Engineer: A phenylalanine near the end of a helix stands out on our target, a YlbF family regulator from Clostridiaceae.

The target sequence is: MSVQQTARALVRDIKSTKEFAELKRAKADIEKYKDLKEEIERFQRKQMEIFSGNRSKRESERLAAQLDQEFKSFSRNPQVNRFIRAGKNFNNMMSKLYKEINNQLDSELK

The starting nanobody is: QVQLQESGGGLVQAGGSLRLSCAASGTIFSTNVFGWYRQAPGKEREFVATITGSGSTKYADSVKGRFTISRDNAKNTVYLQMNSLKPEDTAVYYCAVLAIPPYTISPAETYWGQGTQVTVSS

Here is the predicted structure of the unmutated complex.
């Protein structure tokens, strides 16, 4: 069995986890609300605009504080909160998987 | 957590070229946005260029046509090719990353390298 075939099997197993299933459900739940989806996209664009712009230090700090407040308010929505938790849980699972792979390789190649 | 290490700085004559490299380590996502900033003595740090995970780029007007940002996702390395260098390009160049975890919504965090000196003599 090739490395590529094994990788495809791993992806199938990842997609069978409870973490992946909950993430899919949470994402689908958000997509029922077009306004909510648009708010999420605007938030993400604002973060990128602050990073990719030429602003004074003080203005950048002010905008970042505003985004932090928007995030806190935004995350109180039950659908958003579910999606955030589901995403964090899935990312944590993936991080542990990546860490295990790297540890096994590093022990042989350091 | 992301660590960034710049290299490739040095002394070069006006009209010359340099290529800066930024090696990233730690938790790296394909969704991360990388950038180069620079700070001359007595001035505020200024934006130079950014590149998204999809490869979209943005440049400061002062460097358009002379500088090119690129990334090698397999090596987790970002480059800044600097051509037609001018004395006013003299600065410490910082690599930065906006860390954007996939599959969720969170306030993004910005991580900075320690910088590499570029000096352009006339």
């Amino acid at each position: 069995m090739s490395v590529q075939q094994t990788a495809r099997a791993l992806v199938r197993d990842i997609k069978s986890t409870k973490e992946f299933a909950e993430l899919k459900r949470a994402k689908a739940d958000i997509e029922k609300y077009k306004d909510l989806k648009e708010e999420i996209e605007r938030f993400q664009r604002k973060q990128m605009e602050i990073f990719s712009g030429n602003r004074s230090k003080r203005e950048s700090e002010r905008l970042a504080a505003q985004l932090d407040q928007e995030f806190k308010s935004f995350s109180r929505n039950p659908q958003v909160n579910r999606f955030i938790r589901a995403g964090k849980n899935f990312n944590n699972m993936m991080s542990k998987l990546y860490k295990e792979i790297n540890n096994q390789l590093d022990s042989e190649l350091k | 957590q992301v660590q960034l290490q710049e290299s490739g700085g040095g002394l070069v004559q006006a009209g010359g070229s340099l290529r800066l490299s930024c090696a990233a380590s730690g938790t790296i996502f394909s969704t991360n946005v990388f950038g180069w900033y620079r700070q001359a003595p007595g001035k505020e740090r200024e934006f130079v260029a950014t590149i998204t995970g999809s490869g979209s780029t943005k440049y400061a007007d002062s460097v358009k046509g002379r500088f090119t940002i690129s990334r090698d996702n397999a090596k987790n390395t970002v480059y800044l090719q600097m051509n037609s260098l001018k004395p006013e390009d003299t600065a410490v160049y910082y690599c930065a990353v906006l860390a954007i975890p996939p599959y969720t919504i969170s306030p993004a965090e910005t991580y900075w390298g320690q910088g590499t000196q570029v000096t352009v003599s006339s």

How do they meet?

Analyst: All structures and binding effects here are computed predictions, not experimental findings. Numbering is sequential along each chain, without an antibody scheme. That phenylalanine, target Phe51, is surrounded by binder Val33, Tyr37, Thr50, Ala96, Leu98 and Thr110. The binder's long CDR3 loop also sets Ile105 into a hydrophobic patch that includes target Ile40, Phe43, Phe74 and Phe83.

Engineer: The first step puts asparagine in place of Ala108 in CDR3, whose backbone hydrogen-bonds to target Gln47. What happens?

Analyst: The variant is predicted to bind more weakly. Asn108 bonds to target Gln47 and the Ala64 backbone and meets Ile50 and Leu67. However, binder Tyr37 loses its bond to target Phe51, and nearby packing thins, which may outweigh the gains.

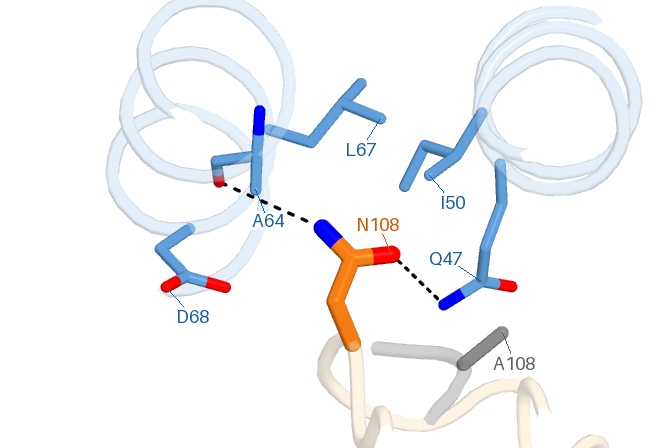
Asparagine (orange) in place of Ala108 (gray), with target Gln47, Ile50, Ala64 and Leu67 (blue). Here and below, any dashes link polar atoms that lie close in one sampled model; some don't hold up in repeat predictions, and the text doesn't count them.

Engineer: What about that asparagine together with serine in place of Thr31, methionine in place of Val33 and glycine in place of Ser106? In CDR1, Thr31 has no steady contact and Val33 touches target Met48 and Phe51. Ser106 bonds through its backbone to target Gln47.

Analyst: This is predicted to bind more tightly and becomes the current lead. Met33 and Gly106 keep those contacts, Ser31 stays free, Asn108 meets target Leu67, and binder Phe29 reaches target Asn91. Flexible methionine may fit the nonpolar surface better, but no substitution can be credited alone.

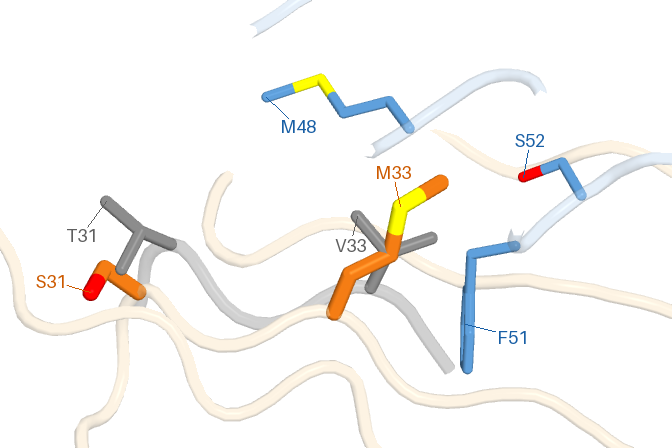
Methionine in place of Val33 and serine in place of Thr31, with target Met48, Phe51 and Ser52.

Engineer: And aspartate in place of Asn32, a CDR1 residue with no lasting target contact?

Analyst: It is predicted to be advantageous and joins the current lead. Asp32 has no steady partner either, though binder Ile100 now rests on target Met48. The effect may be indirect, through charge or loop shape.

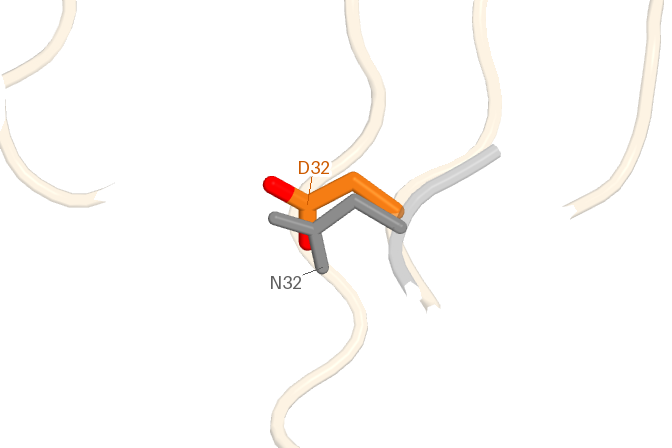
Aspartate in place of Asn32, with no target residue near enough to draw.

Engineer: Pro107 in CDR3 lies against target Phe71. How does lysine fare in its place?

Analyst: That design is predicted to bind more weakly. Lysine still touches the same ring, so the contacts do not explain the loss.

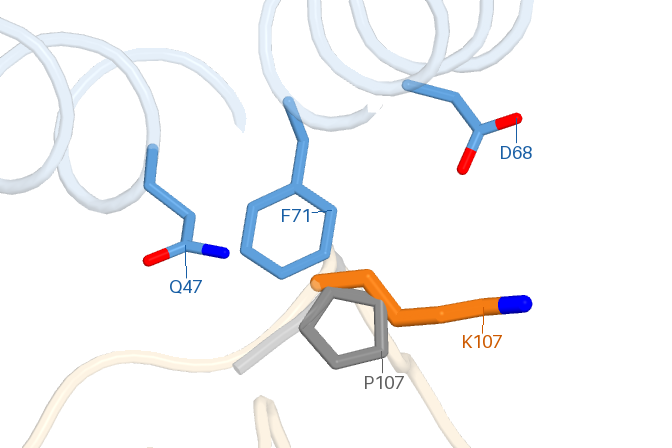
Lysine in place of Pro107, with target Gln47, Asp68 and Phe71.

Engineer: Consider glutamine in place of Met33, isoleucine in place of Leu98, phenylalanine in place of Pro102 and aspartate in place of Gly106. Met33 and Leu98 cover target Met48 and Phe51, Pro102 bonds to target Asn91, and Gly106 grazes target Phe43, Gln47 and Phe71.

Analyst: The set is predicted to be severely damaging. No reliable binding arrangement emerges. Adding polarity beside nonpolar surfaces while reshaping CDR3 is a possible cause.

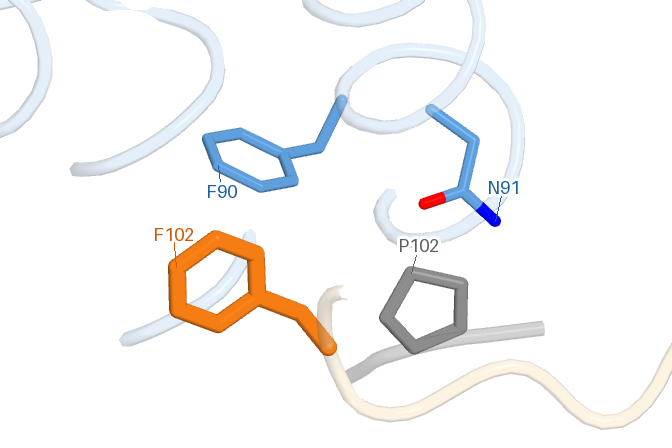
Phenylalanine in place of Pro102, with target Phe90 and Asn91.

Engineer: What of tyrosine in place of Phe34, which only brushes target Phe51 from CDR1?

Analyst: It is predicted to be tolerated, with binding about unchanged, and is not adopted. The contact remains marginal, so the hydroxyl apparently adds little.

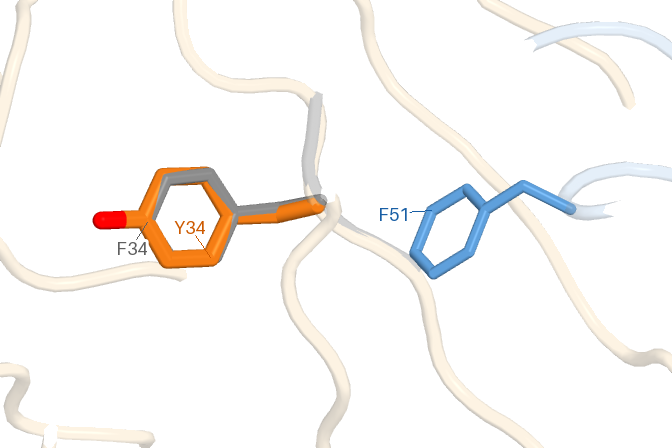
Tyrosine in place of Phe34, with target Phe51.

Engineer: Now that tyrosine comes with lysine in place of Ala99 and valine in place of Ile105. Ala99 skims target Gln47, while Ile105 currently touches target Ile40, Gln44, Phe74 and Ile84.

Analyst: The combination is predicted to bind more tightly, and all three enter the current lead. Val105 keeps those partners and adds target Phe43 and Phe83, and the backbone of binder Thr104 bonds to target Gln44. Tyr34 and Lys99 stay peripheral. The smaller valine may seat the loop better, though its effect is not isolated.

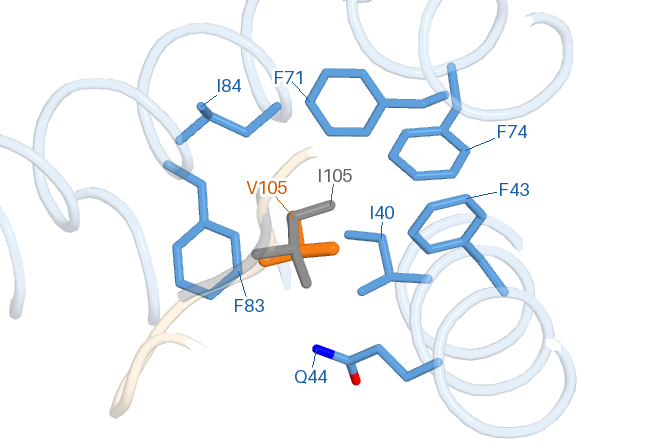
Valine in place of Ile105, with target Ile40, Phe43, Gln44, Phe74, Phe83 and Ile84.

Engineer: Next come alanine in place of Leu98, phenylalanine in place of Tyr103, isoleucine in place of Val105 and serine in place of Pro107. Their target partners include Phe51, Phe90, the hydrophobic patch and Phe71, respectively.

Analyst: This variant is predicted to bind far more weakly. It cannot be placed on the target with confidence. Alanine may leave target Phe51 poorly covered, but any of the changes could contribute.

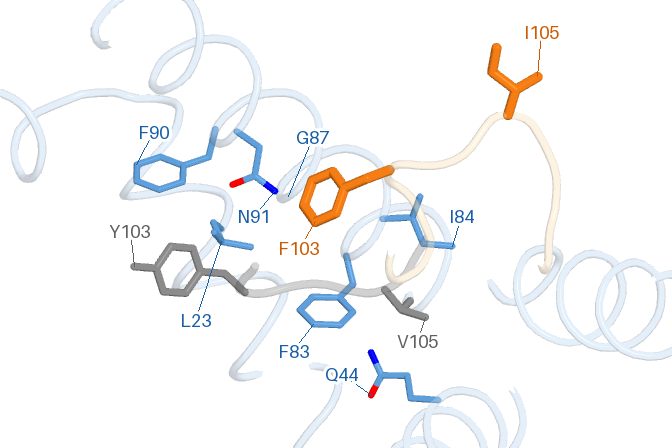
Isoleucine in place of Val105 and phenylalanine in place of Tyr103, overlaid on the earlier pose, with target Gln44, Phe83, Ile84 and Phe90.

Engineer: How about aspartate in place of both Tyr34 and Glu109, with arginine in place of Tyr103? The first two graze target Phe51 and Gln47, and Tyr103 leans on target Phe90.

Analyst: Together they are predicted to be very damaging. Arg103 retains target Phe90 and bonds to Asn91, but neither aspartate holds a contact. Binder Phe47 loses its packing on target Ser52 and binder Thr50 its bond there, suggesting a loosened grip on that side.

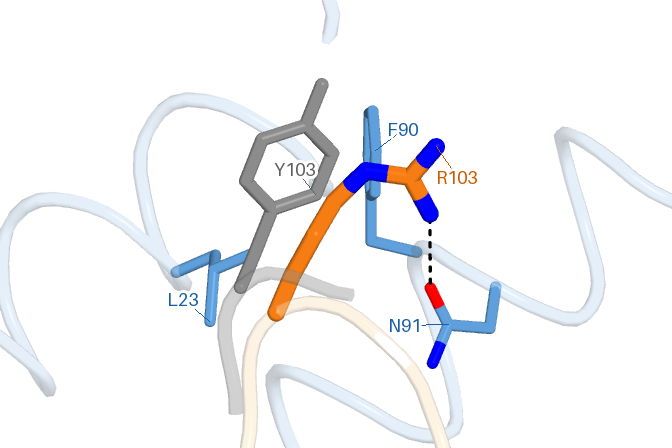
Arginine in place of Tyr103, with target Leu23, Phe90 and Asn91.

Engineer: Take tyrosine in place of Lys99, arginine in place of Ile100, alanine in place of Thr104 and lysine in place of Glu109. Thr104 bonds to target Gln44 and the Phe83 backbone and lies over Gly87. The others skim target Gln47 or Met48.

Analyst: The result is predicted to bind much more weakly. Arg100 meets target Met48, but Ala104 loses both bonds, and binder Phe29 and Pro102 release target Asn91. Losing threonine's hydroxyl may unseat the loop, although the other changes could matter too.

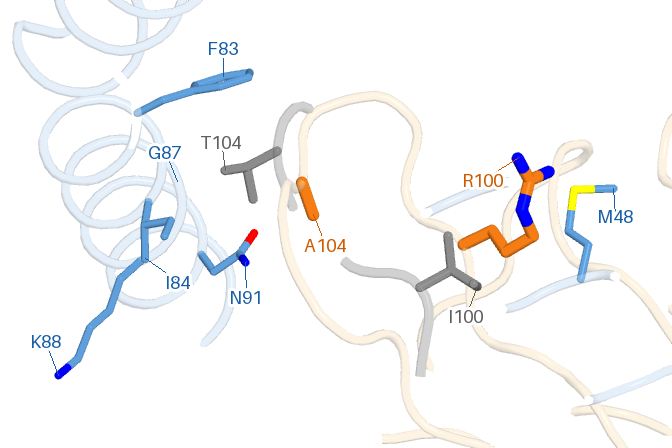
Alanine in place of Thr104 and arginine in place of Ile100, with target Met48, Phe83, Gly87 and Asn91.

Engineer: Asn108 now bonds to target Gln47 and touches Leu67. What if alanine returns in its place?

Analyst: The reversal is predicted to be damaging. Alanine offers only a backbone bond to target Gln47, and binder Leu98 slips off target Gln47 and Met48. Since asparagine is unfavorable in the starting design, its value seems to depend on the surrounding sequence.

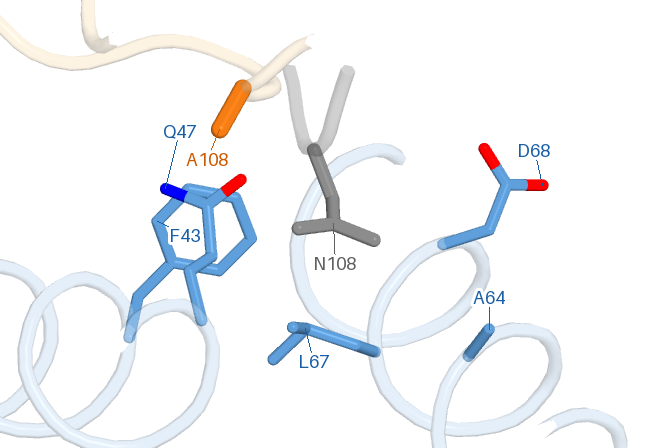
Alanine in place of Asn108, with target Gln47, Ala64 and Leu67.

Engineer: And histidine in place of Phe29, the CDR1 ring resting on target Asn91?

Analyst: It is predicted to be tolerated, without gain, so phenylalanine stays. Histidine only brushes target Asn91 and Ser95, suggesting that close packing here matters little.

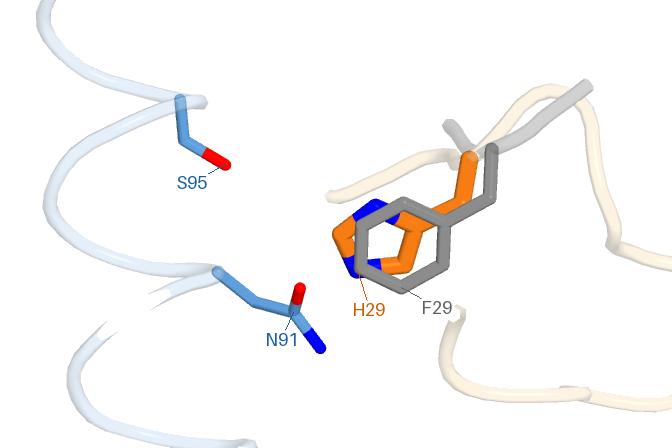
Histidine in place of Phe29, with target Asn91 and Ser95.

Engineer: This step has histidine in place of Leu98, leucine in place of Ile100, isoleucine in place of Pro101 and valine in place of Thr110. Leu98 and Thr110 press on target Phe51, while Ile100 and Pro101 lightly touch target Met48 and Asn91.

Analyst: It is predicted to bind far more weakly. Every new residue finds a contact, with His98 bonding to the target Gln47 backbone. Yet binder Thr50 and Lys58 in CDR2 lose their bonds to target Ser52, so local gains may come at the expense of overall fit.

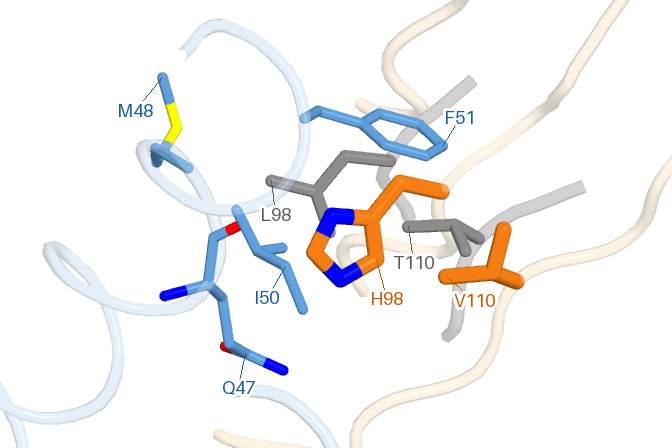
Histidine in place of Leu98 and valine in place of Thr110, with target Gln47, Met48 and Phe51.

Engineer: What about leucine in place of both Val97 and Tyr103, plus aspartate in place of Glu109? Tyr103 sits on target Phe90, and the others hardly reach target Phe51 and Gln47.

Analyst: These are predicted to be highly damaging. There is no dependable complex to inspect. Losing the aromatic pairing with target Phe90 is one possible cause.

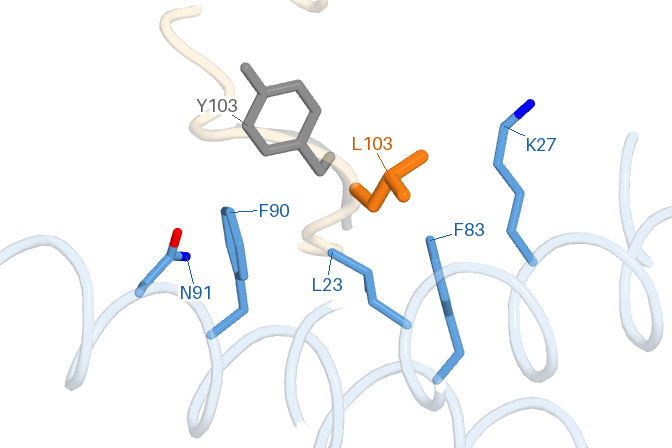
Leucine in place of Tyr103, with target Leu23, Phe90 and Asn91.

Engineer: Pro107 still contacts target Phe71. What does lysine in its place do in the current lead?

Analyst: Here it is predicted to be tolerated, with no clear change, and proline is retained. Lysine again keeps that contact. Its earlier penalty apparently depends on context, in a way the contacts leave unexplained.

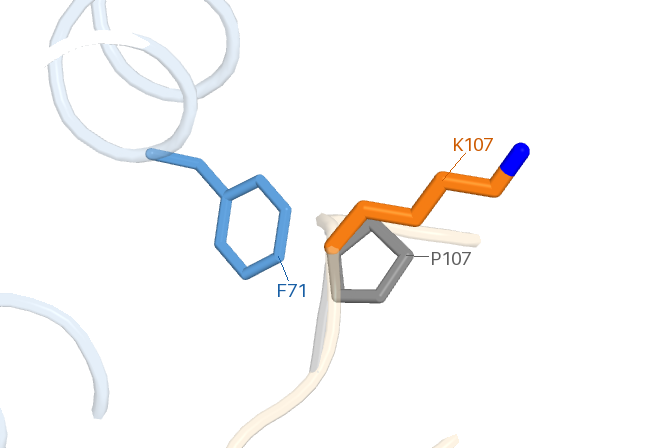
Lysine in place of Pro107, with target Phe71.

Engineer: And methionine in place of Leu98, which spans target Gln47, Met48 and Phe51?

Analyst: Predicted binding is about the same, so leucine remains. Methionine keeps the same partners, probably because it offers similar nonpolar bulk.

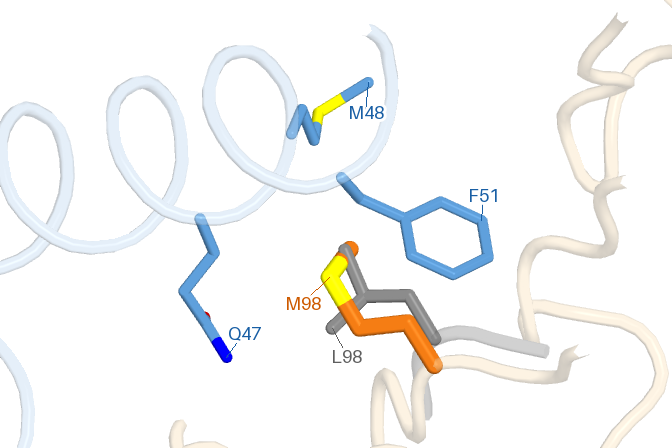
Methionine in place of Leu98, with target Gln47, Met48 and Phe51.

Engineer: Consider aspartate in place of Phe29, arginine in place of Tyr34, threonine in place of Ile100 and phenylalanine in place of Thr104. Phe29 meets target Asn91, Tyr34 and Ile100 graze target Phe51 and Met48, and Thr104 bonds to target Gln44 and Phe83.

Analyst: The design is predicted to bind much more weakly. Asp29 and Thr100 lack steady contacts, and Arg34 stays marginal. Phe104 enters the hydrophobic patch without threonine's bonds, while binder Val105 loses target Ile40 and Phe43. The ring may be displacing valine and shifting the loop.

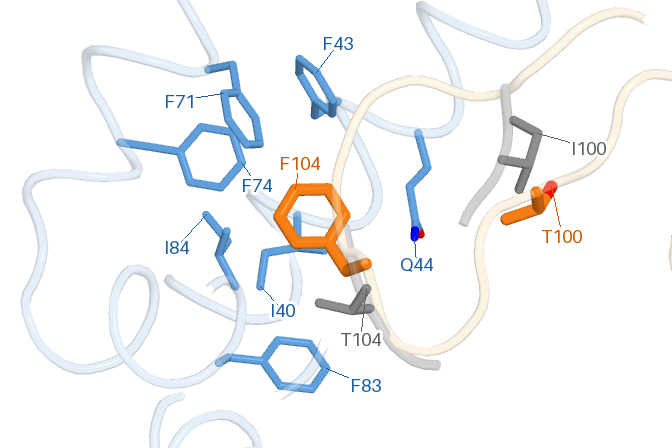
Phenylalanine in place of Thr104 and threonine in place of Ile100, with target Ile40, Phe43, Phe74 and Phe83.

Engineer: What of asparagine in place of Phe29, glutamate in place of Val97, tryptophan in place of Gly106 and tyrosine in place of Glu109? Phe29 rests on target Asn91, Val97 skims target Phe51, and the other two brush target Gln47.

Analyst: This set is predicted to be strongly damaging. Trp106 touches target Lys88 and makes a backbone bond to Gln47, while the other newcomers make little or no contact. Binder Asn108 loses its bond to target Gln47, and binder Thr104 its packing on target Phe83. Tryptophan's bulk or glutamate's charge may distort the loop.

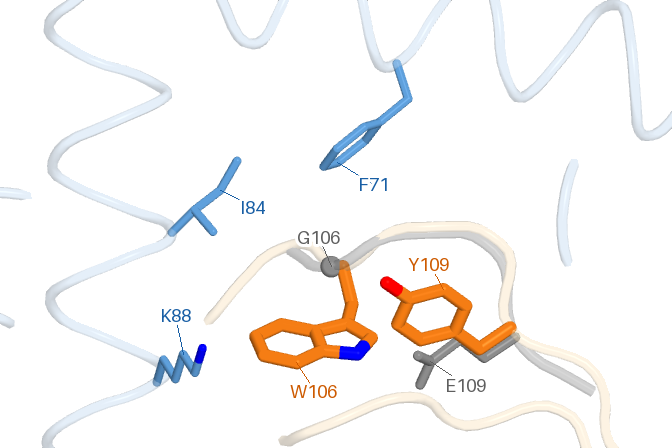
Tryptophan in place of Gly106 and tyrosine in place of Glu109, with target Phe71, Ile84 and Lys88.

Engineer: Which design is best overall?

Analyst: The one from the seventh step, which is predicted to bind far more tightly than the start, with a confidently modelled interface. It carries Ser31, Asp32, Met33, Tyr34, Lys99, Val105, Gly106 and Asn108.

Its sequence is: QVQLQESGGGLVQAGGSLRLSCAASGTIFSSDMYGWYRQAPGKEREFVATITGSGSTKYADSVKGRFTISRDNAKNTVYLQMNSLKPEDTAVYYCAVLKIPPYTVGPNETYWGQGTQVTVSS

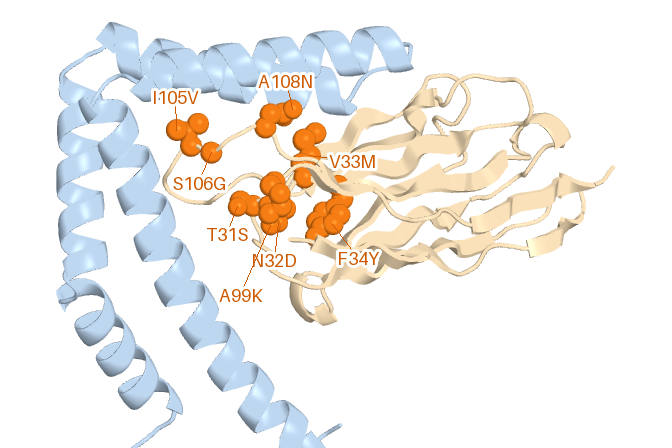
The final complex, with the target pale blue, the binder pale orange and changed side chains as orange spheres.

Engineer: So what does this target want from a binder?

Analyst: The predictions favor covering two nonpolar surfaces. Target Met48 and Phe51 take medium-sized hydrophobic side chains: binder Met33, and leucine or methionine at 98. Beside them, binder Tyr37, Phe47, Thr50 and Lys58 hydrogen-bond to the target stretch from Phe51 to Asn54. The patch around target Phe43 and Phe83 takes compact binder Val105, flanked by hydrogen-bonding Thr104 and small Gly106. Binder Pro102 and aromatic Tyr103 hold target Asn91 and Phe90. Binder Asp32 helps without steady contact, and Asn108 helps in the final loop, while positions 29 and 34 accept similar rings.

The predictions disfavor combinations that shrink binder position 98 or make it polar, replace Tyr103 or Thr104, enlarge Gly106 or put charge at 34, though none of those effects is isolated. Above all, they warn against gaining new contacts at the cost of the existing bonds around target Phe51 and Ser52.